The surface that the binder covered on this target, an Imm26 family immunity protein from Paenibacillus, combined a stretch of β-strand with nearby loops, one of which carried a phenylalanine. The binder was a 65-residue minibinder that met this surface mainly with its second strand and the loop after it.

Target sequence: MRKKKVNIGDVFVIPIKENRYGYGQVVLFGSFFKIFIAFDFITDEKITDIKEILSKDIIILIRSNLVFIEDGYWTILGNAELPVDLALPEYYIREGLDDSELVTAEEDYVRIATEEDLKKYSINATYTPGVLEDILNAIVDGEDWKEEYGDVVYKP

Starting binder: FDLNAPKLYVEIYDEDGELVASKNFRGGYAIDVEEPEILEETEDEATLFIVVDGKPYIAKVIKLK

Modelled complex:
Amino acid sequence: MRKKKVNIGDVFVIPIKENRYGYGQVVLFGSFFKIFIAFDFITDEKITDIKEILSKDIIILIRSNLVFIEDGYWTILGNAELPVDLALPEYYIREGLDDSELVTAEEDYVRIATEEDLKKYSINATYTPGVLEDILNAIVDGEDWKEEYGDVVYKP
Amino acid sequence: FDLNAPKLYVEIYDEDGELVASKNFRGGYAIDVEEPEILEETEDEATLFIVVDGKPYIAKVIKLK
């Protein structure tokens, strides 16, 4: 069986606990990772109107993989252009190493990370897709998810 | 070795032995592969053979605290 083809711009549904749904969009394919955004939109029924989903603010930008989309667990609703001014962060690669590198979101070399860079940017953490579900569930529970997952908070 | 450990550091080498990527995984091993083959393992480290987009790689995986 061939894996489901996934494209940049694909908008998808994220089923989470208590019959709630979150929504995301595929924004970048990198080497050994993918980037999703997720919207400030958690609903008690599955919404299929992509325009409504895309009208919401982006709250999460997360590095992950396509496993849940390819397996059909997260349903693709359709495809849309990415936000025109989507901000992609820079990252550093190695925590606690003297020669950590600062890289673009696509992991292209920028420079040897300075102490200032290590304070400003985040490590290039890549999360299994279950972690995105955990974050959305924490939002449903009213928990302070940004304390643990500050690196995936979207900063326009 | 527990590939579901919450923090993993991974170095990925191509078939020529060149380091081609360094990854920090959270929530477990996050590369989209069907079945990694464990070549060596201890409690804290593993060496995996993986195929990504039809190309073979060696992933050296370290559990972080």

All structures and binding effects described here were computed, and none was measured. Each trial made replacements in the parent sequence, meaning the best binder up to that point.

At the outset, binder residues 22 to 27 ran alongside target residues 124 to 128, making backbone hydrogen bonds. The binder's Ile12, Ala21, Lys23, Ile31, Val52 and Tyr57 gathered around the target's Phe32.

In the first trial, the I12M+L19Q+R26V variant was predicted to lose much of its affinity. Ile12 had rested on the target's Phe32, and Arg26 had paired its backbone with the target's Thr126 and Thr128 while lying against Tyr127. Leu19 had no lasting contact. The variant could not be placed reliably on the target, so the cause remained unclear.

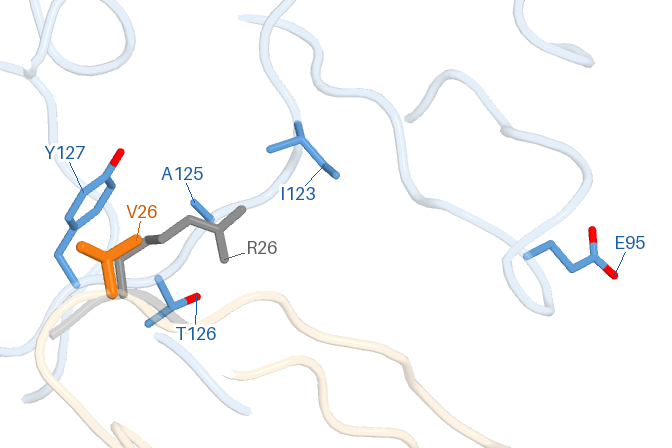
R26V near target Ala125, Thr126 and Tyr127, with the old side chain gray, the new one orange and target residues blue. These views use one predicted model apiece and draw its polar contacts as dashes; the description keeps to bonds found in a majority of the models.

Modelling put I12V+F25K+G27L far below the parent sequence, again without a dependable binding arrangement. The binder's Phe25 had leaned on the target's Thr126, and Gly27 had made a backbone hydrogen bond to Thr128. Glycine allows backbone angles that leucine resists, which may have mattered in this loop.

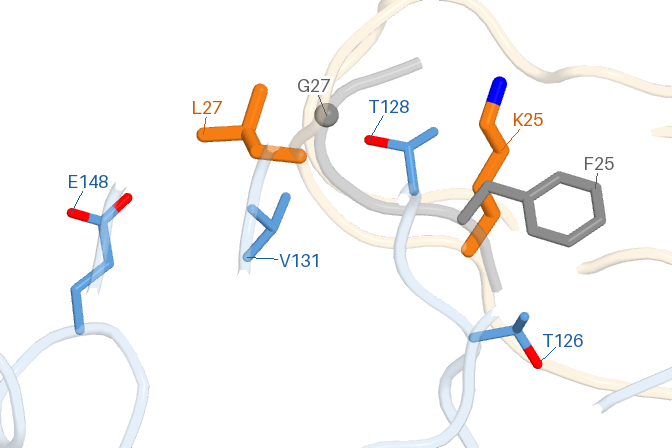
G27L and F25K near target Thr126, Thr128 and Val131.

For E11T+A21G+E34I, the computed effect on binding was strongly unfavorable. Of these binder residues, only Ala21 had a substantial contact, with the target's Phe32. The new complex was too uncertain to interpret, though glycine would remove that side chain and tends to loosen a strand.

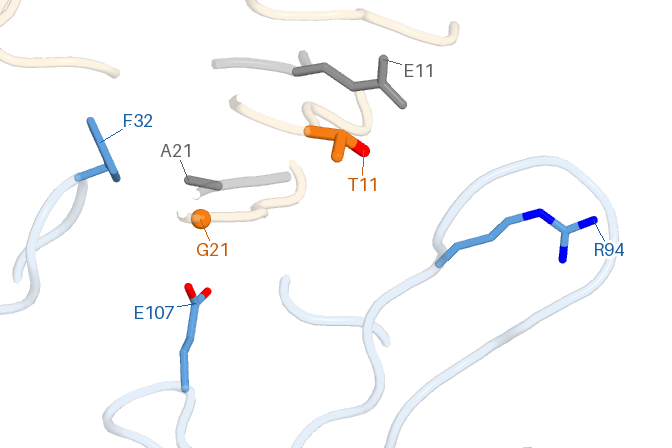
A21G and E11T near target Phe32, Arg94 and Glu107.

Predicted binding by N24D+I31L+E34F trailed that of the parent sequence by a wide margin. Asn24 had touched the target's Ile123 and hydrogen-bonded to Asn124 and Thr126, while Ile31 met Phe32. Aspartate keeps asparagine's shape but trades a hydrogen-bond donor for a negative charge. That was one possible cost, but no trustworthy complex emerged to support it.

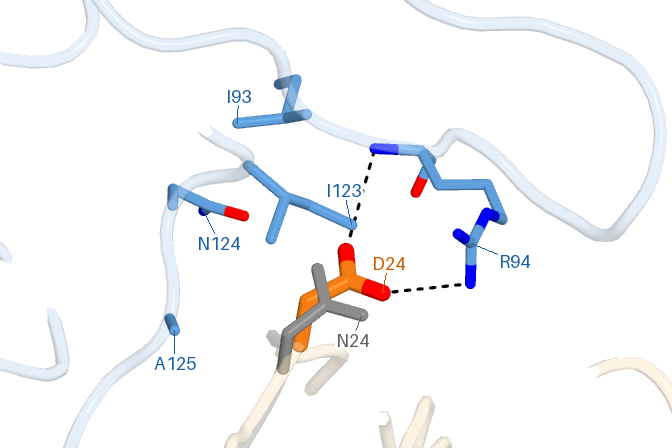
N24D near target Ile123, Asn124 and Ala125.

The F25H+G28S+V52W variant also suffered a large predicted loss and found no convincing position on the target. The binder's Phe25 had contacted the target's Thr126, and Gly28 had just grazed Thr128. Val52 belonged to the cluster around the target's Phe32, where tryptophan may have been too bulky.

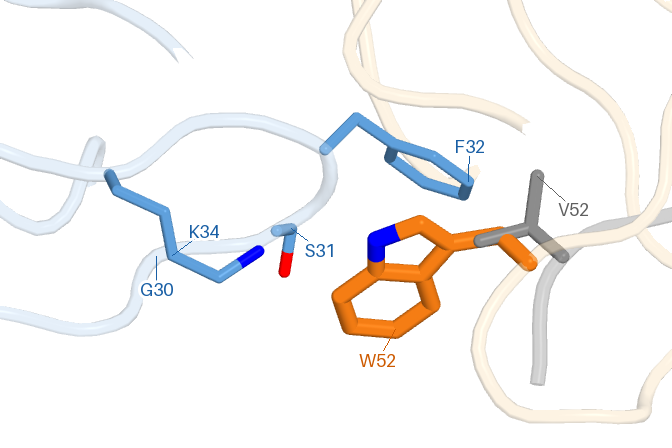
V52W near target Ser31, Phe32 and Lys34.

The calculations placed I12Y+R26N+I31M well beneath the parent sequence. Both isoleucines had packed against the target's Phe32, and Arg26 against Tyr127. Reshaping both parts of the interface at once may have been too disruptive, although the variant's placement was too doubtful to tell.

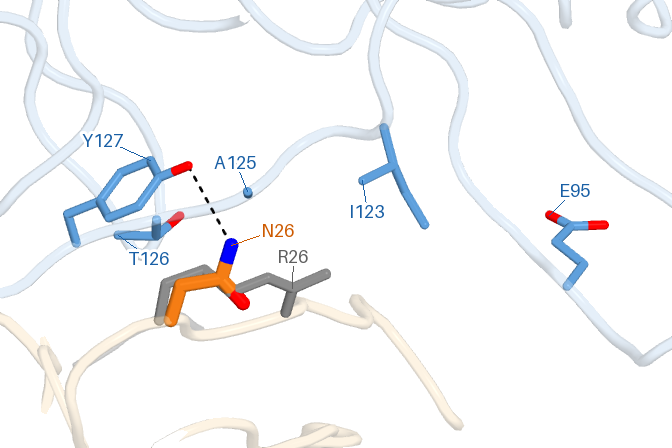
R26N near target Ala125, Thr126 and Tyr127.

The predicted effect of A21P+N24D+A30P was unfavorable, and its position on the target was unresolved. Ala21 and Asn24 lay in the binder's contacting strand, while Ala30 had hydrogen-bonded through its backbone to the target's Asn65. Proline restricts the backbone and lacks an amide hydrogen, so it plausibly suited neither of its new sites.

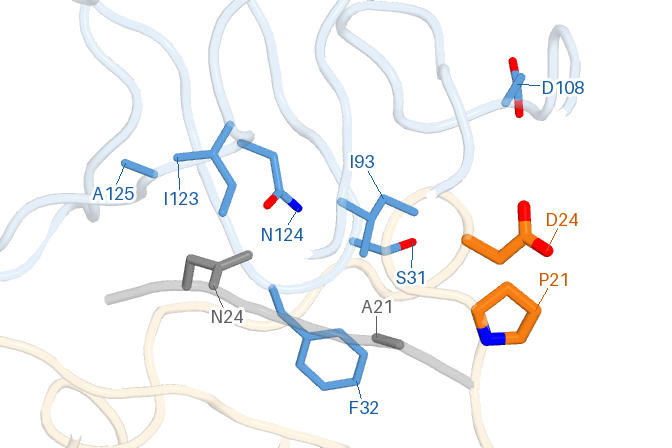
N24D and A21P, laid onto the earlier design's pose, near target Phe32, Ile123 and Asn124.

Modelled binding by A21S+R26I+D32A surpassed that of the parent sequence. Ser21 kept alanine's contact with the target's Phe32 and added a hydrogen bond to Glu107. Ile26 retained the backbone pairing and the contact with the target's Tyr127, now with a nonpolar side chain well suited to a strand. Ala32 settled against the target's Asn65, giving up aspartate's salt bridge to Lys3 and contact with Val67 but also removing a negative charge near Glu70.

Elsewhere, the binder's Val20 reached the target's Phe32, and Tyr9 reached Gly96 and Leu97. Binder Lys23 lost its hold on the target's Ser31 and Phe32, and Asn24 lost a hydrogen bond to Asn124. The three replacements shared the credit and were carried forward.

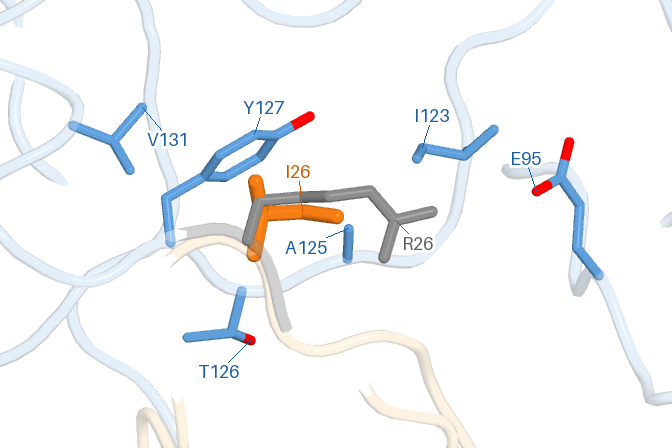
R26I near target Ala125, Tyr127 and Val131.

The Y9W+I12V variant lost predicted affinity. Tryptophan lay against the target's Arg94, Glu95 and Gly96, whereas tyrosine had covered Gly96 and Leu97. Val12 still reached the target's Phe32, perhaps less snugly than the longer isoleucine.

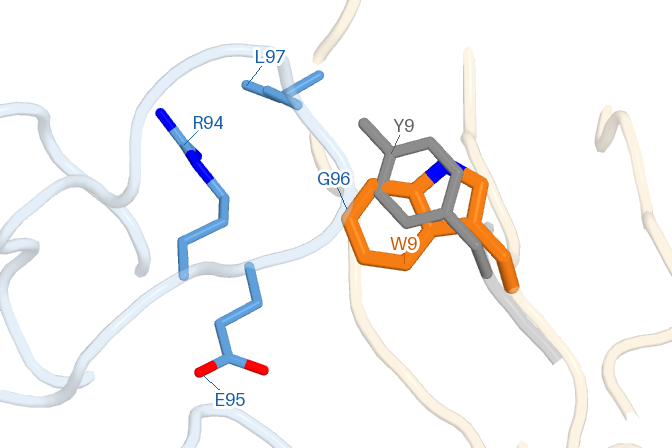
Y9W near target Arg94, Glu95, Gly96 and Leu97.

I12T+A32L+D53S came out far below the parent sequence in the modelling. Thr12 hardly reached the target's Phe32, and Ser53 lost aspartate's faint contact with Ser31. Leu32 spread from the target's Asn65 onto Thr126 and Thr128. Meanwhile, the binder's Ala30 let go of Asn65 and Thr126, and Ile31 moved from Phe32 to Thr128. The larger leucine seemed to have displaced its own neighbors in the loop.

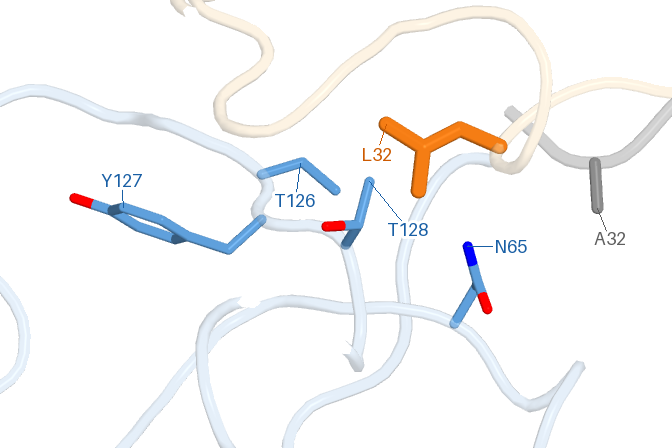
A32L near target Asn65, Thr126 and Thr128, with the old binder laid onto the new pose.

For S22A+D53W, the expected effect on binding was unfavorable. Ser22 had made backbone hydrogen bonds to the target's Glu107 and Asn124, and alanine kept only the former, suggesting a small shift of the strand. Trp53, despite its size, only brushed the target's Gly30, Ser31 and Lys34.

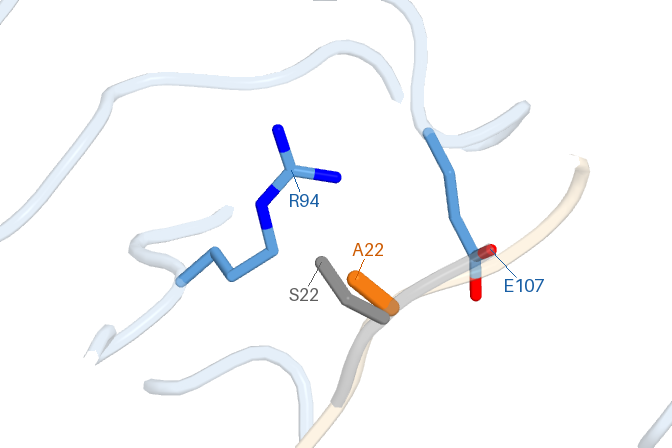
S22A near target Arg94 and Glu107.

Predicted binding by K23F+F25S+Y29F far surpassed that of the parent sequence. Lys23 had formed a salt bridge with the target's Glu107 but also sat near the like-charged Arg63. Phenylalanine removed both charge interactions, kept the contact with the target's Asn124 and extended onto Thr126. Ser25 largely withdrew from that threonine, and Phe29, like the tyrosine before it, only skimmed Thr128. The binder's Ala30 gained packing against the target's Tyr127 and Thr128.

Positions 23 and 25 point to the same side of a strand, so the small serine may have made room for the new ring. That could explain why Phe25 was dispensable here, although the replacements were not tested separately. All three entered the parent sequence.

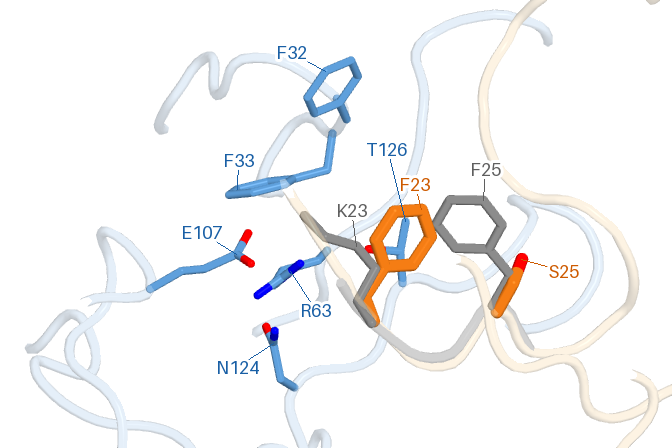
K23F and F25S near target Arg63, Glu107, Asn124 and Thr126.

The Y9S+K63L variant gained predicted affinity and became the parent sequence. By then Tyr9 had only a glancing contact with the target's Glu95, and neither new residue touched the target consistently. The binder's Asn24, however, gained a hydrogen bond to Glu95. Shrinking position 9 may have cleared the way, which would fit the earlier loss with tryptophan there.

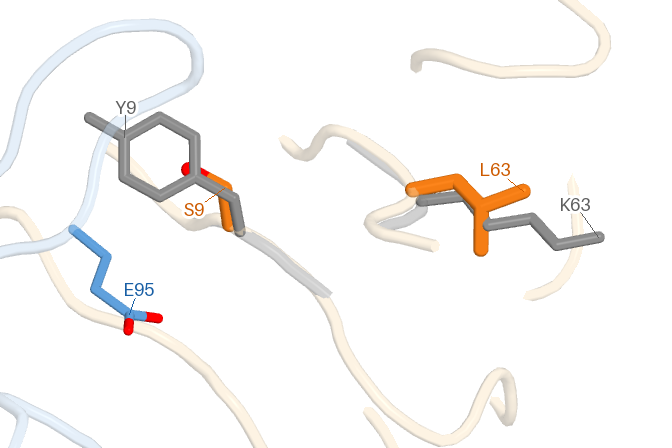
Y9S and K63L, with target Glu95.

Modelling placed I12T+N24G+L64M far below the parent sequence. Gly24 kept the backbone pairing with the target's Thr126 but lost asparagine's hydrogen bonds to Glu95 and Asn124 and its packing on Ala125. Binder Ala30 also slipped off the target's Tyr127. Thr12 still met the target's Phe32, and position 64 stayed clear of the interface, making the loss of Asn24 the most visible explanation.

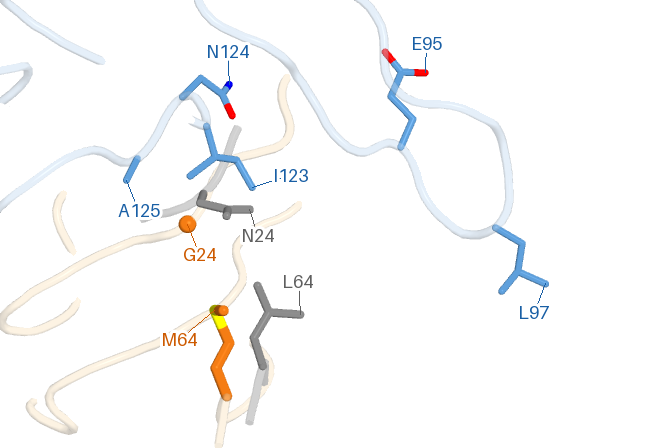
N24G and L64M, with target Glu95, Asn124 and Ala125.

The computed effect of G28Y+D53E+Y57F was strongly unfavorable. Tyr28 lost glycine's slight contact with the target's Thr128, and Asn24's hydrogen bond shifted to the backbone of the target's Glu95. Yet Glu53 formed a salt bridge with the target's Lys34, and Phe57 stayed on Phe32, which binder Phe23 now touched too. These contacts did not explain so large a drop, though replacing a loop glycine may have introduced strain.

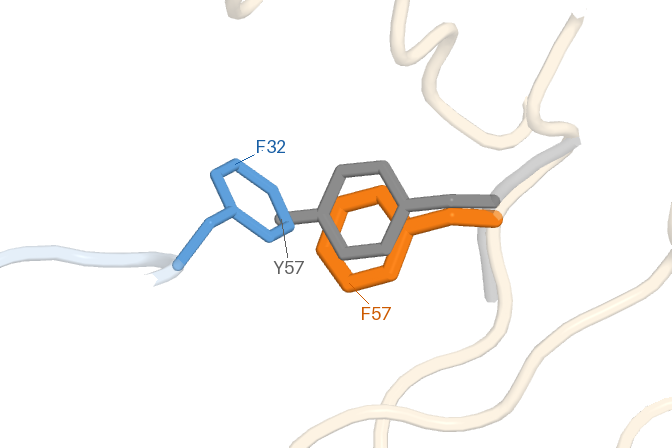
Y57F beside target Phe32.

Expected binding by V33P+P36L+D53E exceeded that of the parent sequence, and all three replacements were kept. Binder positions 33 and 36 had no stable target contact before or after, and Glu53 merely grazed the target's Gly30 and Ser31. The contacts offered no explanation, but moving a proline from a strand into a loop may have favored the binder's fold.

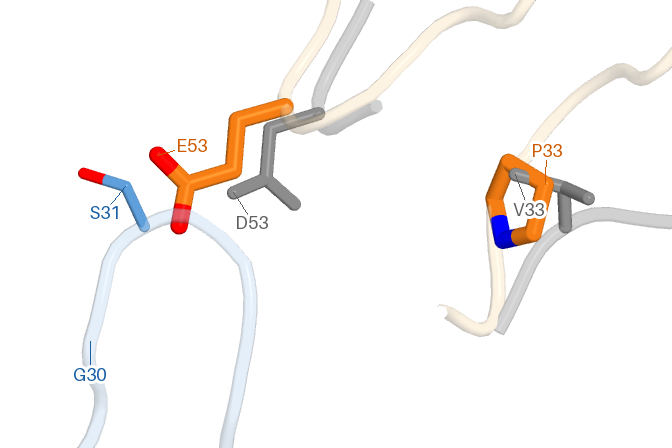
D53E and V33P, with target Gly30 and Ser31.

The I26R+A30S variant lost a great deal of predicted affinity. The restored arginine kept the backbone pairing and lay against the target's Ala125 and Tyr127. Ser30 held the hydrogen bond to the target's Asn65 but lost alanine's packing on Thr128, and binder Asn24 lost its bond to Glu95. Both replacements added polarity around the target's Tyr127, which may have preferred nonpolar neighbors.

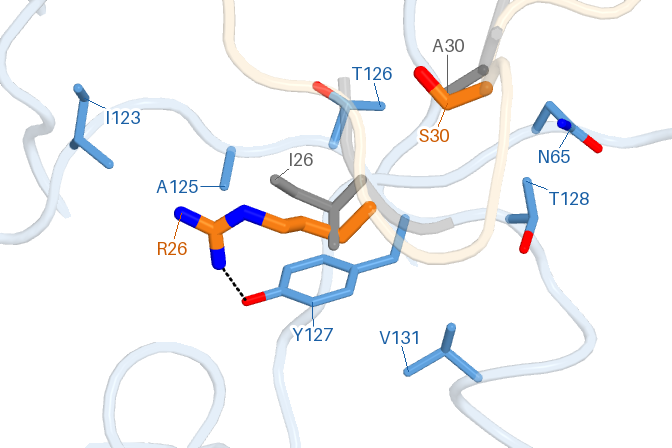
I26R and A30S near target Asn65, Tyr127 and Thr128.

The calculations put G27A+Y57S below the parent sequence. Ala27 preserved the backbone hydrogen bond to the target's Thr128, and binder Ile26 gained contact with Ala125. Ser57, however, scarcely reached the target's Phe32. Losing the tyrosine ring there was a plausible cause, though strain from replacing glycine could not be excluded.

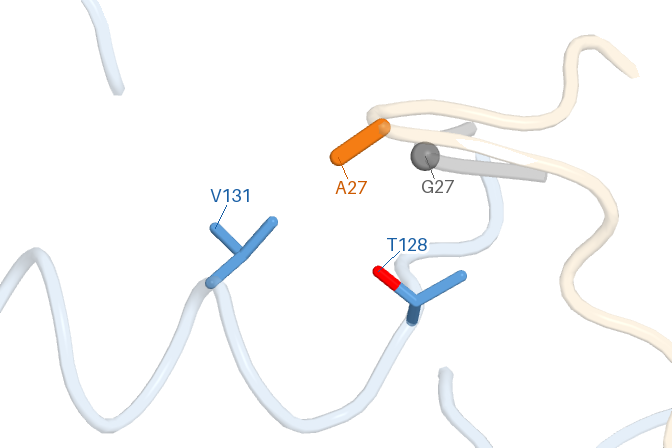
G27A near target Thr128 and Val131.

The best design overall was therefore the one from the sixteenth trial, carrying Y9S+A21S+K23F+F25S+R26I+Y29F+D32A+V33P+P36L+D53E+K63L. It was predicted to bind far better than the starting binder, with a confidently modelled interface.

Final binder: FDLNAPKLSVEIYDEDGELVSSFNSIGGFAIAPEELEILEETEDEATLFIVVEGKPYIAKVILLK

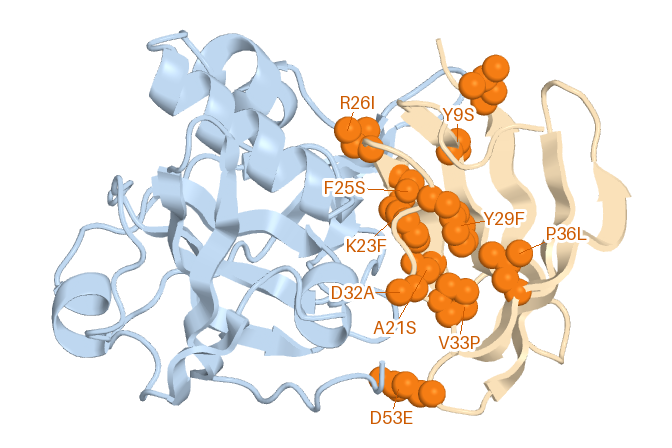
The whole final complex, with the target pale blue, the binder pale orange and side chains that differ from the start as orange spheres.

The predictions favored a binder that paired its backbone with the target's Asn124, Thr126 and Thr128 and surrounded Phe32 with mostly nonpolar side chains, here Ile12, Val20, Ile31, Val52 and Tyr57. Along the binder's strand, they favored a small hydrogen-bond donor at 21 for the target's Glu107, serine at 22, an aromatic ring at 23 paired with a small residue at 25, asparagine at 24 for the target's Glu95, and isoleucine at 26 against the target's Tyr127. In the following loop, they favored glycines at 27 and 28 and alanines at 30 and 32, the latter pair close to the target's Asn65.

Because replacements always came in groups, the warnings apply to combinations. The predictions disfavored every variant that replaced the binder's Ile12, Asn24, Gly27, Gly28 or Ala30, along with those that put proline in the contacting strand, a bulkier residue at 9, 32 or 52, or a small polar one at 57.